The binder covered a patch of a bacterial cyclophilin-like domain-containing protein where several strands met the neighboring loops. This surface mixed aromatic and aliphatic side chains with polar and charged ones. The binder was a 118-residue nanobody, and residues are numbered sequentially along each chain rather than by an antibody scheme. All structures and outcomes here were computed, and no affinity was measured.

Target sequence: MQVTIRTAGRSVAVILDDTAIARDFAAFLPLKLELSDYGKVEKIADLPRSLDVAAEAAGYSPATGDVAFYAPWGNLAIFLHEFRYSDGLVRLGRIDAGLDVLAAPGALTVTIEATSVASQTIKGSQT

Starting nanobody: QVQLVQSGGGLVQAGGSLRLSCAASVRTLGLKSIGWYRQAPGKQRELVADIIYLGYENYADSGKGRFTISRDNAKNTVYLQMNRLKPEDTAVYYCHAASRGDEDSEAWGQGTQVTVSS

This is the structural model for those sequences.
Amino acid sequence: MQVTIRTAGRSVAVILDDTAIARDFAAFLPLKLELSDYGKVEKIADLPRSLDVAAEAAGYSPATGDVAFYAPWGNLAIFLHEFRYSDGLVRLGRIDAGLDVLAAPGALTVTIEATSVASQTIKGSQT
Amino acid sequence: QVQLVQSGGGLVQAGGSLRLSCAASVRTLGLKSIGWYRQAPGKQRELVADIIYLGYENYADSGKGRFTISRDNAKNTVYLQMNRLKPEDTAVYYCHAASRGDEDSEAWGQGTQVTVSS
């Protein structure tokens, strides 16, 4: 499943993992968020509700371009660089293209939406 | 109503080491921050180190390179390892936690004296 992040006429392509938590995230779309810097490693924003992390969020070591959810705070995290193992972090997907759009310092107002699938003819998923 | 119980501290010679502990009544992963402040006589309370979002660590310049903050999530406990202590590190050390939410709240530990003799 593909998701687009839009800001200031520019776009970022995201490919979501085929996981229950990634589908739960997609169910919120479209979203308008303000992404903020957290250090020089990531952009973050609170989500309007916590995602369903099933049994447990085991944590992992994020890679550059990962899109993740930090369960203890309930925020989206987009990694501009790799980071060490972090308890409570769950991967949602990765940036496929346009990471540089997010790399500039400073807050960004973005819209996150499912990538248009009209050419893919997926009808049963719109309700 | 986070409760913080401190242990450690005491008298040590210059160049020595101490480890401070702070046990929290709640899971520390969900806190906005947890860490350590200190207050020397006649001075304002100042940040020493804390752990915040995702496990990022912040250090005040005065202890950077000598102090290490760490966390044991299973025990809801944070530690401050203080090495190469100097007389100017003499202070009361306070564990501090901030909660997240619409109404942020803070908690302080009881304080522990650290005295570094020259």
């Amino acid at each position: 499943m593909q998701v687009t992040i839009r800001t200031a006429g520019r776009s970022v392509a995201v490919i979501l993992d085929d996981t229950a938590i990634a589908r739960d995230f997609a169910a919120f779309l479209p979203l308008k968020l303000e992404l903020s810097d957290y250090g020089k490693v990531e952009k973050i924003a609170d989500l309007p509700r916590s995602l369903d992390v099933a049994a447990e969020a085991a944590g992992y070591s994020p890679a550059t371009g990962d899109v993740a959810f930090y369960a203890p705070w309930g925020n989206l995290a987009i990694f501009l660089h790799e980071f060490r193992y972090s308890d409570g972090l769950v991967r949602l997907g990765r940036i496929d293209a346009g990471l540089d759009v997010l790399a500039a310092p400073g807050a960004l107002t973005v819209t996150i939406e499912a990538t248009s699938v009209a050419s893919q003819t997926i009808k049963g998923s719109q309700t | 109503q986070v409760q913080l119980v401190q242990s450690g501290g005491g008298l040590v010679q210059a160049g020595g080491s101490l480890r401070l502990s702070c046990a929290a009544s709640v899971r520390t992963l969900g806190l906005k921050s947890i860490g350590w402040y200190r207050q020397a006589p006649g001075k304002q309370r100042e940040l020493v180190a804390d752990i915040i979002y995702l496990g990022y660590e912040n250090y005040a310049d005065s202890g950077k390179g000598r102090f290490t903050i760490s966390r044991d999530n299973a025990k809801n406990t944070v530690y401050l390892q203080m090495n190469r202590l100097k007389p100017e590190d003499t202070a009361v050390y306070y564990c501090h936690a901030a909660s997240r939410g619409d109404e942020d709240s803070e908690a302080w530990g009881q304080g522990t004296q650290v005295t570094v003799s020259s």

The starting nanobody served as the working design, and each trial was built on and compared with the best design up to that point.

Trial 1 combined Lys32→Phe/Gly55→Asp, and the modelled interaction got weaker. In the binder, Lys32 of CDR1 had only grazed the target's Trp73, while Gly55 of CDR2 had hydrogen-bonded through its backbone to the target's Arg84. The variant could not be placed reliably. Glycine allows backbone shapes that aspartate may resist, but either edit could have been responsible.

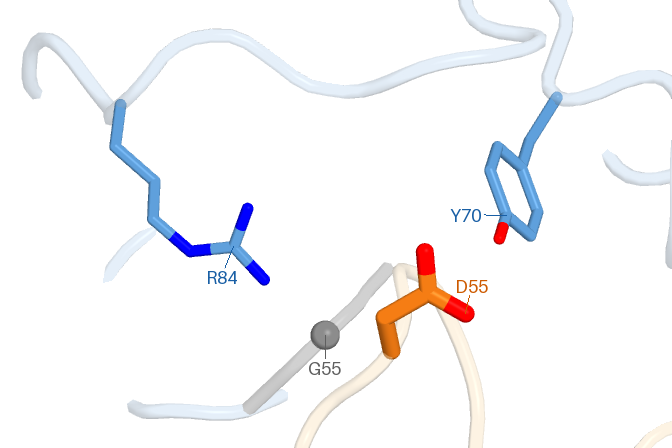
Gly55→Asp near Tyr70 and Arg84, with the old side chain gray, the new one orange and target residues blue, as in all the close-ups. In every panel, a dashed line is a polar contact in that particular model; the text counts only contacts that most of the models share.

Trial 2, Arg100→Ile in CDR3, was predicted to be harmless but brought no gain. Arginine had formed a salt bridge with the target's Asp46, packed on Trp73 and hydrogen-bonded to its backbone. Isoleucine simply lay against Pro72 and Trp73, and the binder's Leu31 lost its backbone bond to Trp73. Nonpolar packing apparently made up for the polar contacts. Arg100 was retained.

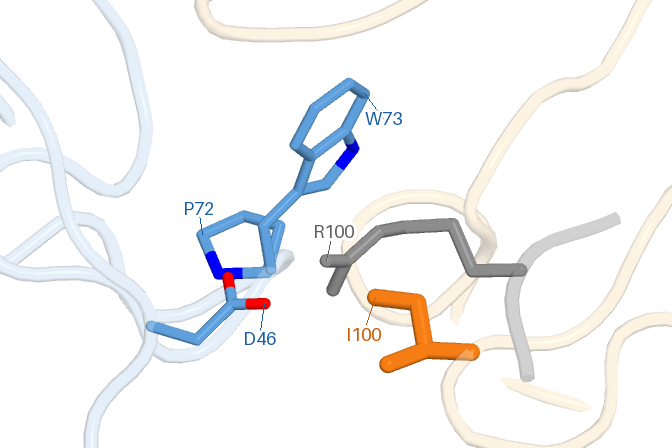
Arg100→Ile with the target's Asp46, Pro72 and Trp73.

In trial 3, Tyr53→Phe decreased predicted affinity. This CDR2 tyrosine had nestled among the target's Tyr38, Glu42, Ile44, Tyr70, Trp73 and Asn75, hydrogen-bonding to Glu42 and Asn75. No dependable pose emerged for the variant. Since phenylalanine lacks only the hydroxyl, the site probably needed that polar tip as well as a ring.

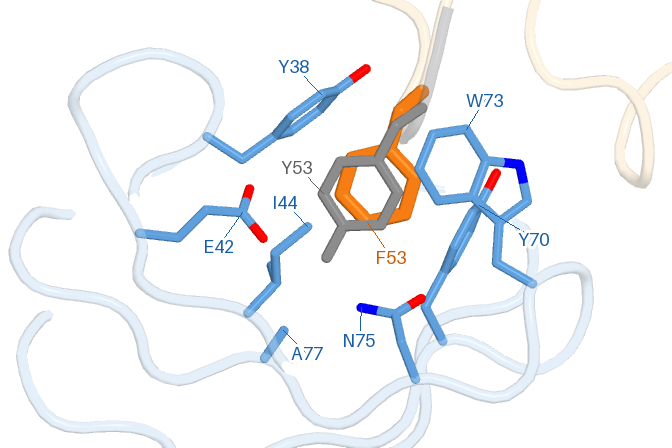
Tyr53→Phe among the target's Tyr38, Glu42, Ile44, Tyr70, Trp73 and Asn75.

Trial 4 tried Tyr53→Trp, which was predicted to be harmful. The binder's position on the target became uncertain. Tryptophan can donate a hydrogen bond, but its larger ring carries the donor elsewhere and may not have reached the target's Glu42 or Asn75 within such close surroundings.

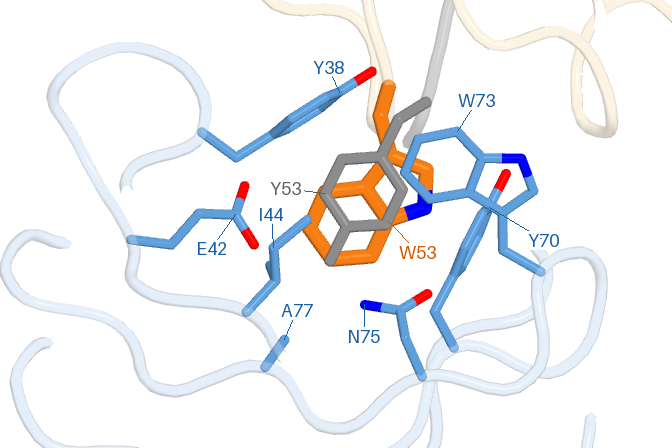
Tyr53→Trp with target residues including Glu42, Trp73 and Asn75.

With Tyr56→Leu in trial 5, the modelled interaction weakened. The CDR2 tyrosine had rested against the target's Tyr38 and Phe83, and the variant had no trustworthy pose. Hydrophobic character alone seemed insufficient beside these aromatic neighbors.

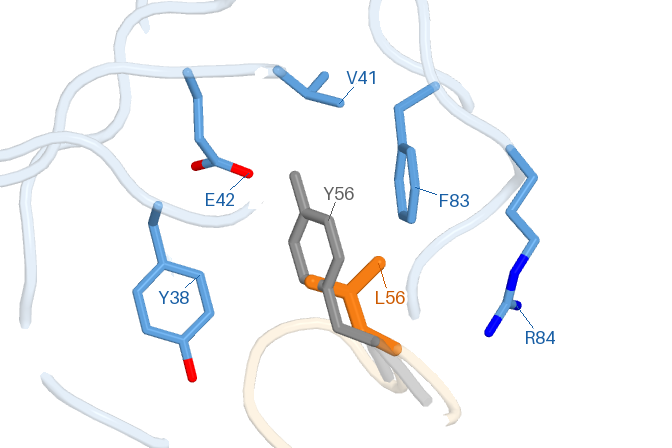
Tyr56→Leu near the target's Tyr38, Val41, Glu42, Phe83 and Arg84.

Trial 6 made the edit Tyr56→Phe, and predicted affinity decreased. Although a ring was still available for the target's Tyr38 and Phe83, the binding arrangement was left unresolved. This pointed to the hydroxyl, though the starting contacts showed no hydrogen bond to explain its importance.

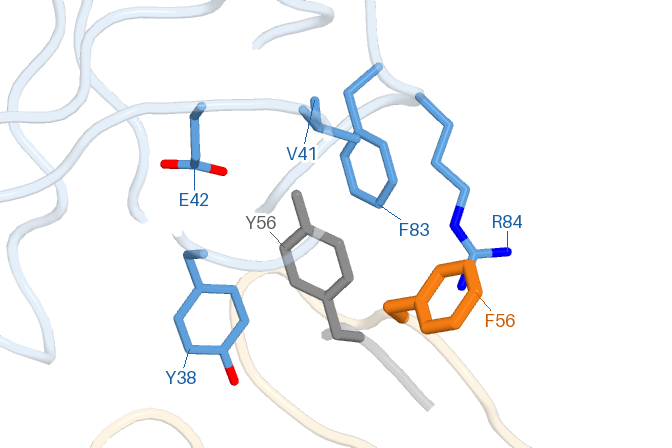
Tyr56→Phe with target residues including Tyr38, Glu42 and Phe83.

Tyr53→Lys, in trial 7, was predicted to be harmful. Lysine could in principle pair with the target's Glu42, but no credible complex was obtained. A flexible, charged chain was presumably a poor substitute for a ring that both filled the site and held a hydroxyl in place.

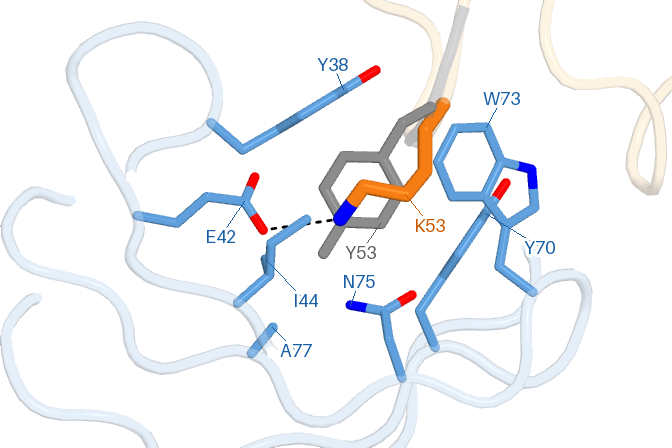
Tyr53→Lys with target residues including Tyr38, Glu42 and Asn75.

Trial 8 introduced Leu54→Tyr, and the modelled interaction got weaker. This CDR2 leucine had sat in a largely hydrophobic pocket formed by the target's Tyr70, Phe79, Phe83, Ser86 and Leu89. The variant's pose was unreliable. Tyrosine may have been too long, rigid or polar for the space.

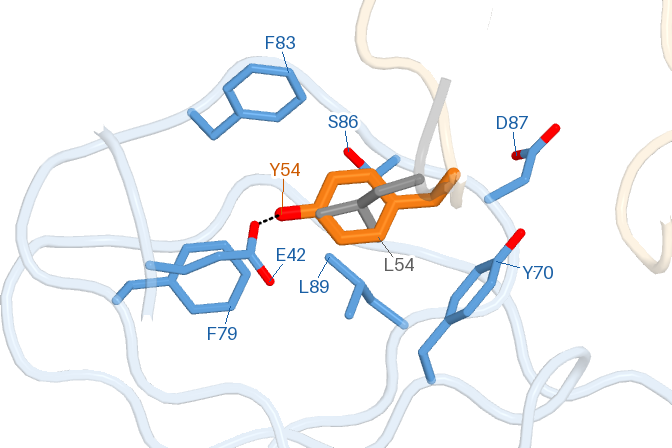
Leu54→Tyr among the target's Tyr70, Phe79, Phe83, Ser86 and Leu89.

Predicted affinity decreased in trial 9 with Leu29→Tyr/Leu54→Phe. The binder's Leu29, in CDR1, had packed against the target's Pro72 and Asp87, and the variant could not be positioned with confidence. The result was consistent with rings fitting poorly in the Leu54 pocket, but the edit at position 29 could also have caused it.

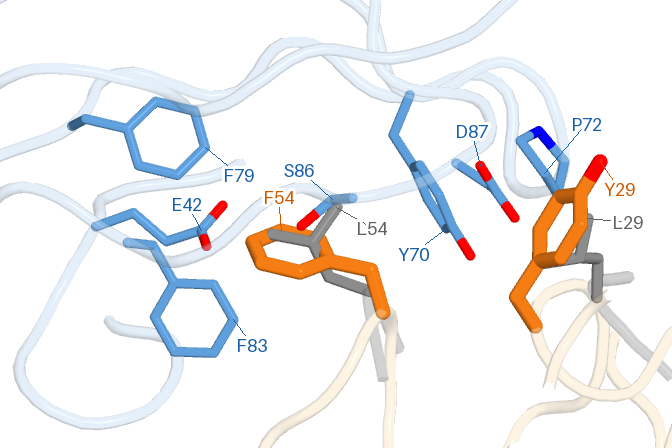
Leu54→Phe and Leu29→Tyr near the target's Tyr70, Pro72, Phe79, Phe83 and Asp87.

Trial 10, Gly30→Met in CDR1, made the modelled interaction much stronger. Glycine had hardly touched the target's Pro72 and Trp73, whereas methionine packed against Pro72. Elsewhere, the binder's Tyr56 gained contact with Val41, and Gly55 lost its backbone bond to Arg84. Methionine may have both covered a nonpolar surface and restrained a flexible loop. This variant became the working design.

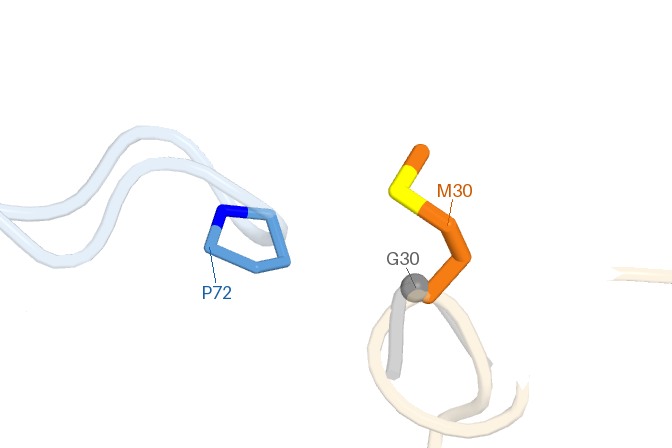
Gly30→Met beside the target's Pro72.

Arg27→Ser left predicted affinity essentially unchanged in trial 11. Neither side chain at this CDR1 position made steady contact with the target, which probably explained the tolerance. The bond from the binder's Gly55 to the target's Arg84 returned without evident benefit, and the edit was not kept.

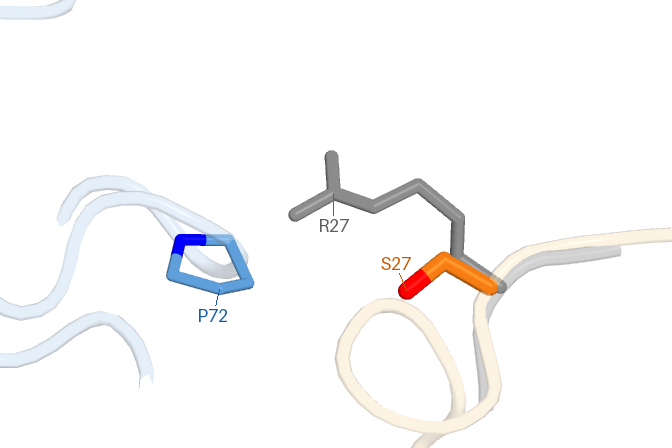
Arg27→Ser shown with the target's Pro72.

Trial 12 paired Arg27→Tyr/Ile52→Glu and was predicted to be helpful. The binder's Tyr27 just brushed the target's Pro72. In CDR2, Glu52 kept the packing that isoleucine had made on the target's Tyr38 and added a hydrogen bond to it, while Met30 no longer packed on Pro72. A carboxylate suits a tyrosine hydroxyl, making the new bond a plausible source of the gain, but neither edit was tested alone. Both entered the working design.

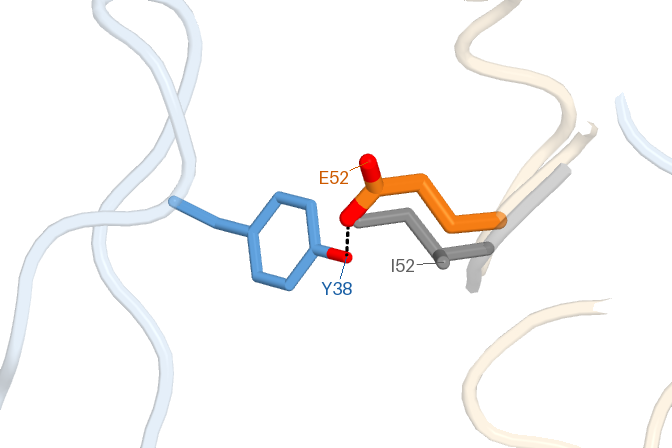
Ile52→Glu beside the target's Tyr38.

In trial 13, Gly55→Phe/Arg100→Tyr sharply decreased predicted affinity. In the working design, Gly55 had bonded through its backbone to the target's Arg84, and Arg100 had paired with Asp46 and lain against Trp73. No convincing pose was found for the variant. Because isoleucine had been tolerated at position 100, suspicion fell on the loss of glycine, though tyrosine might also have fitted badly.

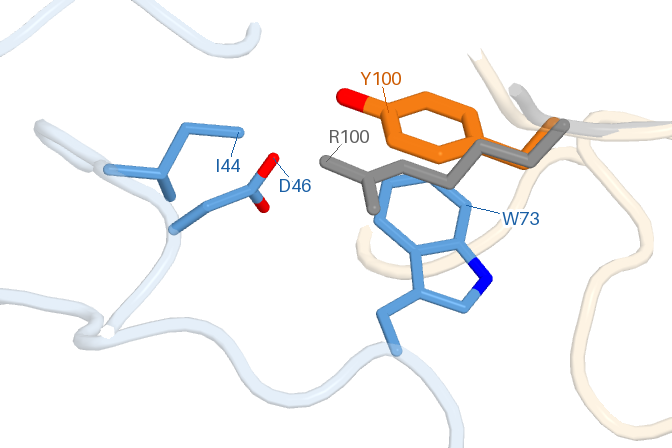
Arg100→Tyr near the target's Ile44, Asp46 and Trp73, with the variant laid onto the earlier design's pose.

Trial 14 brought together Leu29→Glu/Arg100→His, and the modelled interaction became far weaker. Glu29 preserved leucine's backbone bonds to the target's Tyr70 and Trp73 and its packing on Pro72, but put a negative charge close to Asp87. His100 still lay on Trp73, with a hydrogen bond to Asp46 replacing the salt bridge. The binder also lost Leu54's backbone bond to Ser86 and Glu57's salt bridge with Arg84. Repulsion from Asp87 was a likely contributor, although the edits were not separated.

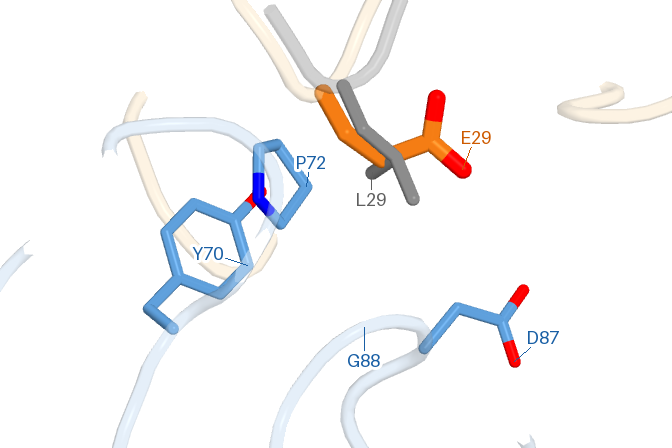
Leu29→Glu near the target's Tyr70, Pro72, Asp87 and Gly88.

Met30→Ser, in trial 15, was predicted to be very harmful. Serine kept methionine's backbone hydrogen bond to the target's Trp73, while the neighboring Leu29 lost its own. So small a change in contacts did not account for the size of the drop. With glycine also inferior here, a larger nonpolar side chain seemed to matter, perhaps by supporting the loop's shape.

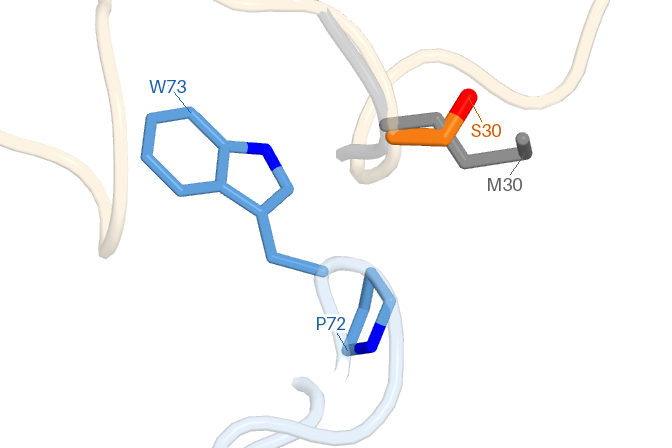
Met30→Ser beside the target's Pro72 and Trp73.

Trial 16 applied Tyr56→Phe to the current working design, and predicted affinity fell steeply. Here tyrosine had packed against the target's Tyr38, Val41 and Phe83 and hydrogen-bonded to Glu42, whereas phenylalanine kept only Phe83. The binder's Met30 regained Pro72, but Tyr53 lost its packing on Ile44, Glu57 its salt bridge with Arg84, and Leu29 its backbone bond to Trp73. The hydroxyl appeared to anchor the ring and help seat the surrounding loop.

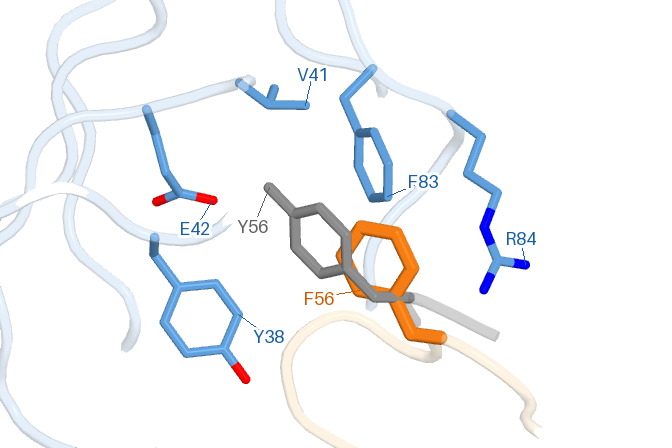
Tyr56→Phe among the target's Tyr38, Val41, Glu42, Phe83 and Arg84.

Trial 17, Leu29→Asn, was predicted to be harmless, with no clear gain. Asparagine kept the backbone bond to the target's Tyr70 and the packing on Pro72, but gave up the bond to Trp73 and the contact with Asp87. Meanwhile the binder's Met30 packed on Pro72, and Tyr53 gained a backbone bond to Tyr70. A neutral polar residue therefore seemed acceptable here, and the Trp73 bond dispensable. The edit was not carried forward.

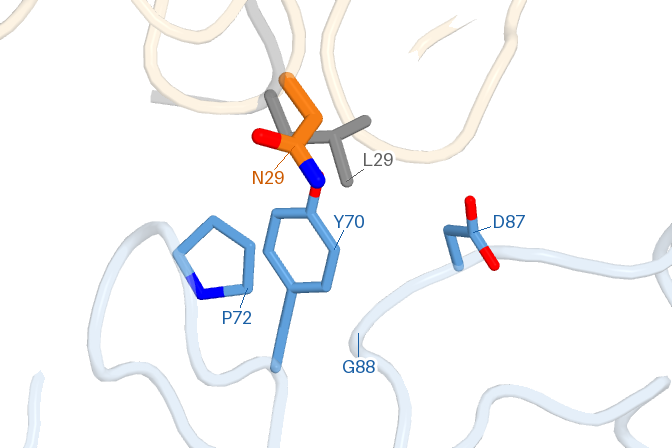
Leu29→Asn near the target's Tyr70, Pro72, Asp87 and Gly88.

The best design overall came from trial 12 and carried Arg27→Tyr/Gly30→Met/Ile52→Glu. Its interface was modelled with confidence, and its predicted affinity was far above that of the starting nanobody.

Final nanobody: QVQLVQSGGGLVQAGGSLRLSCAASVYTLMLKSIGWYRQAPGKQRELVADIEYLGYENYADSGKGRFTISRDNAKNTVYLQMNRLKPEDTAVYYCHAASRGDEDSEAWGQGTQVTVSS

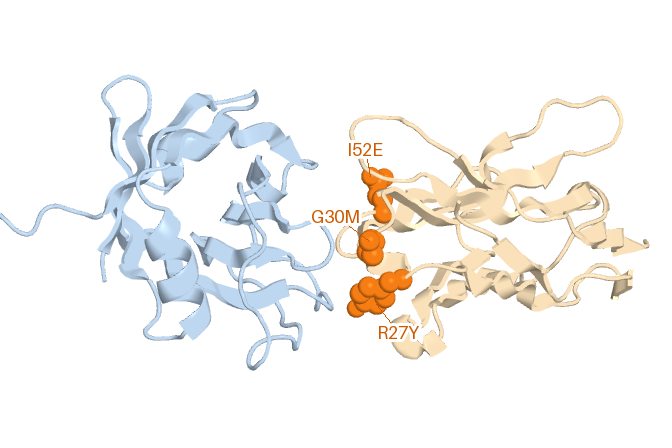
The whole final complex, with the target pale blue, the binder pale orange and the side chains that differ from the start as orange spheres.

For this target, the predictions favored an interface centered on the binder's CDR2. They called for tyrosine at 53, bonding to the target's Glu42 and Asn75, leucine at 54 in the hydrophobic pocket around Phe79 and Phe83, and tyrosine at 56, reaching Glu42 from beside Tyr38. In CDR1 they strongly preferred methionine at 30, near the target's Pro72 and Trp73, to glycine or serine. Glutamate at 52, facing Tyr38, was favored only in combination with Tyr27. There was more freedom at 27, at 29 (leucine or asparagine) and, in the starting design, at 100 (arginine or isoleucine). The predictions argued against replacing Tyr53 or Tyr56, even with phenylalanine, and against a ring at 54. On evidence from paired edits alone, they also discouraged replacing Gly55 or placing a negative charge next to the target's Asp87.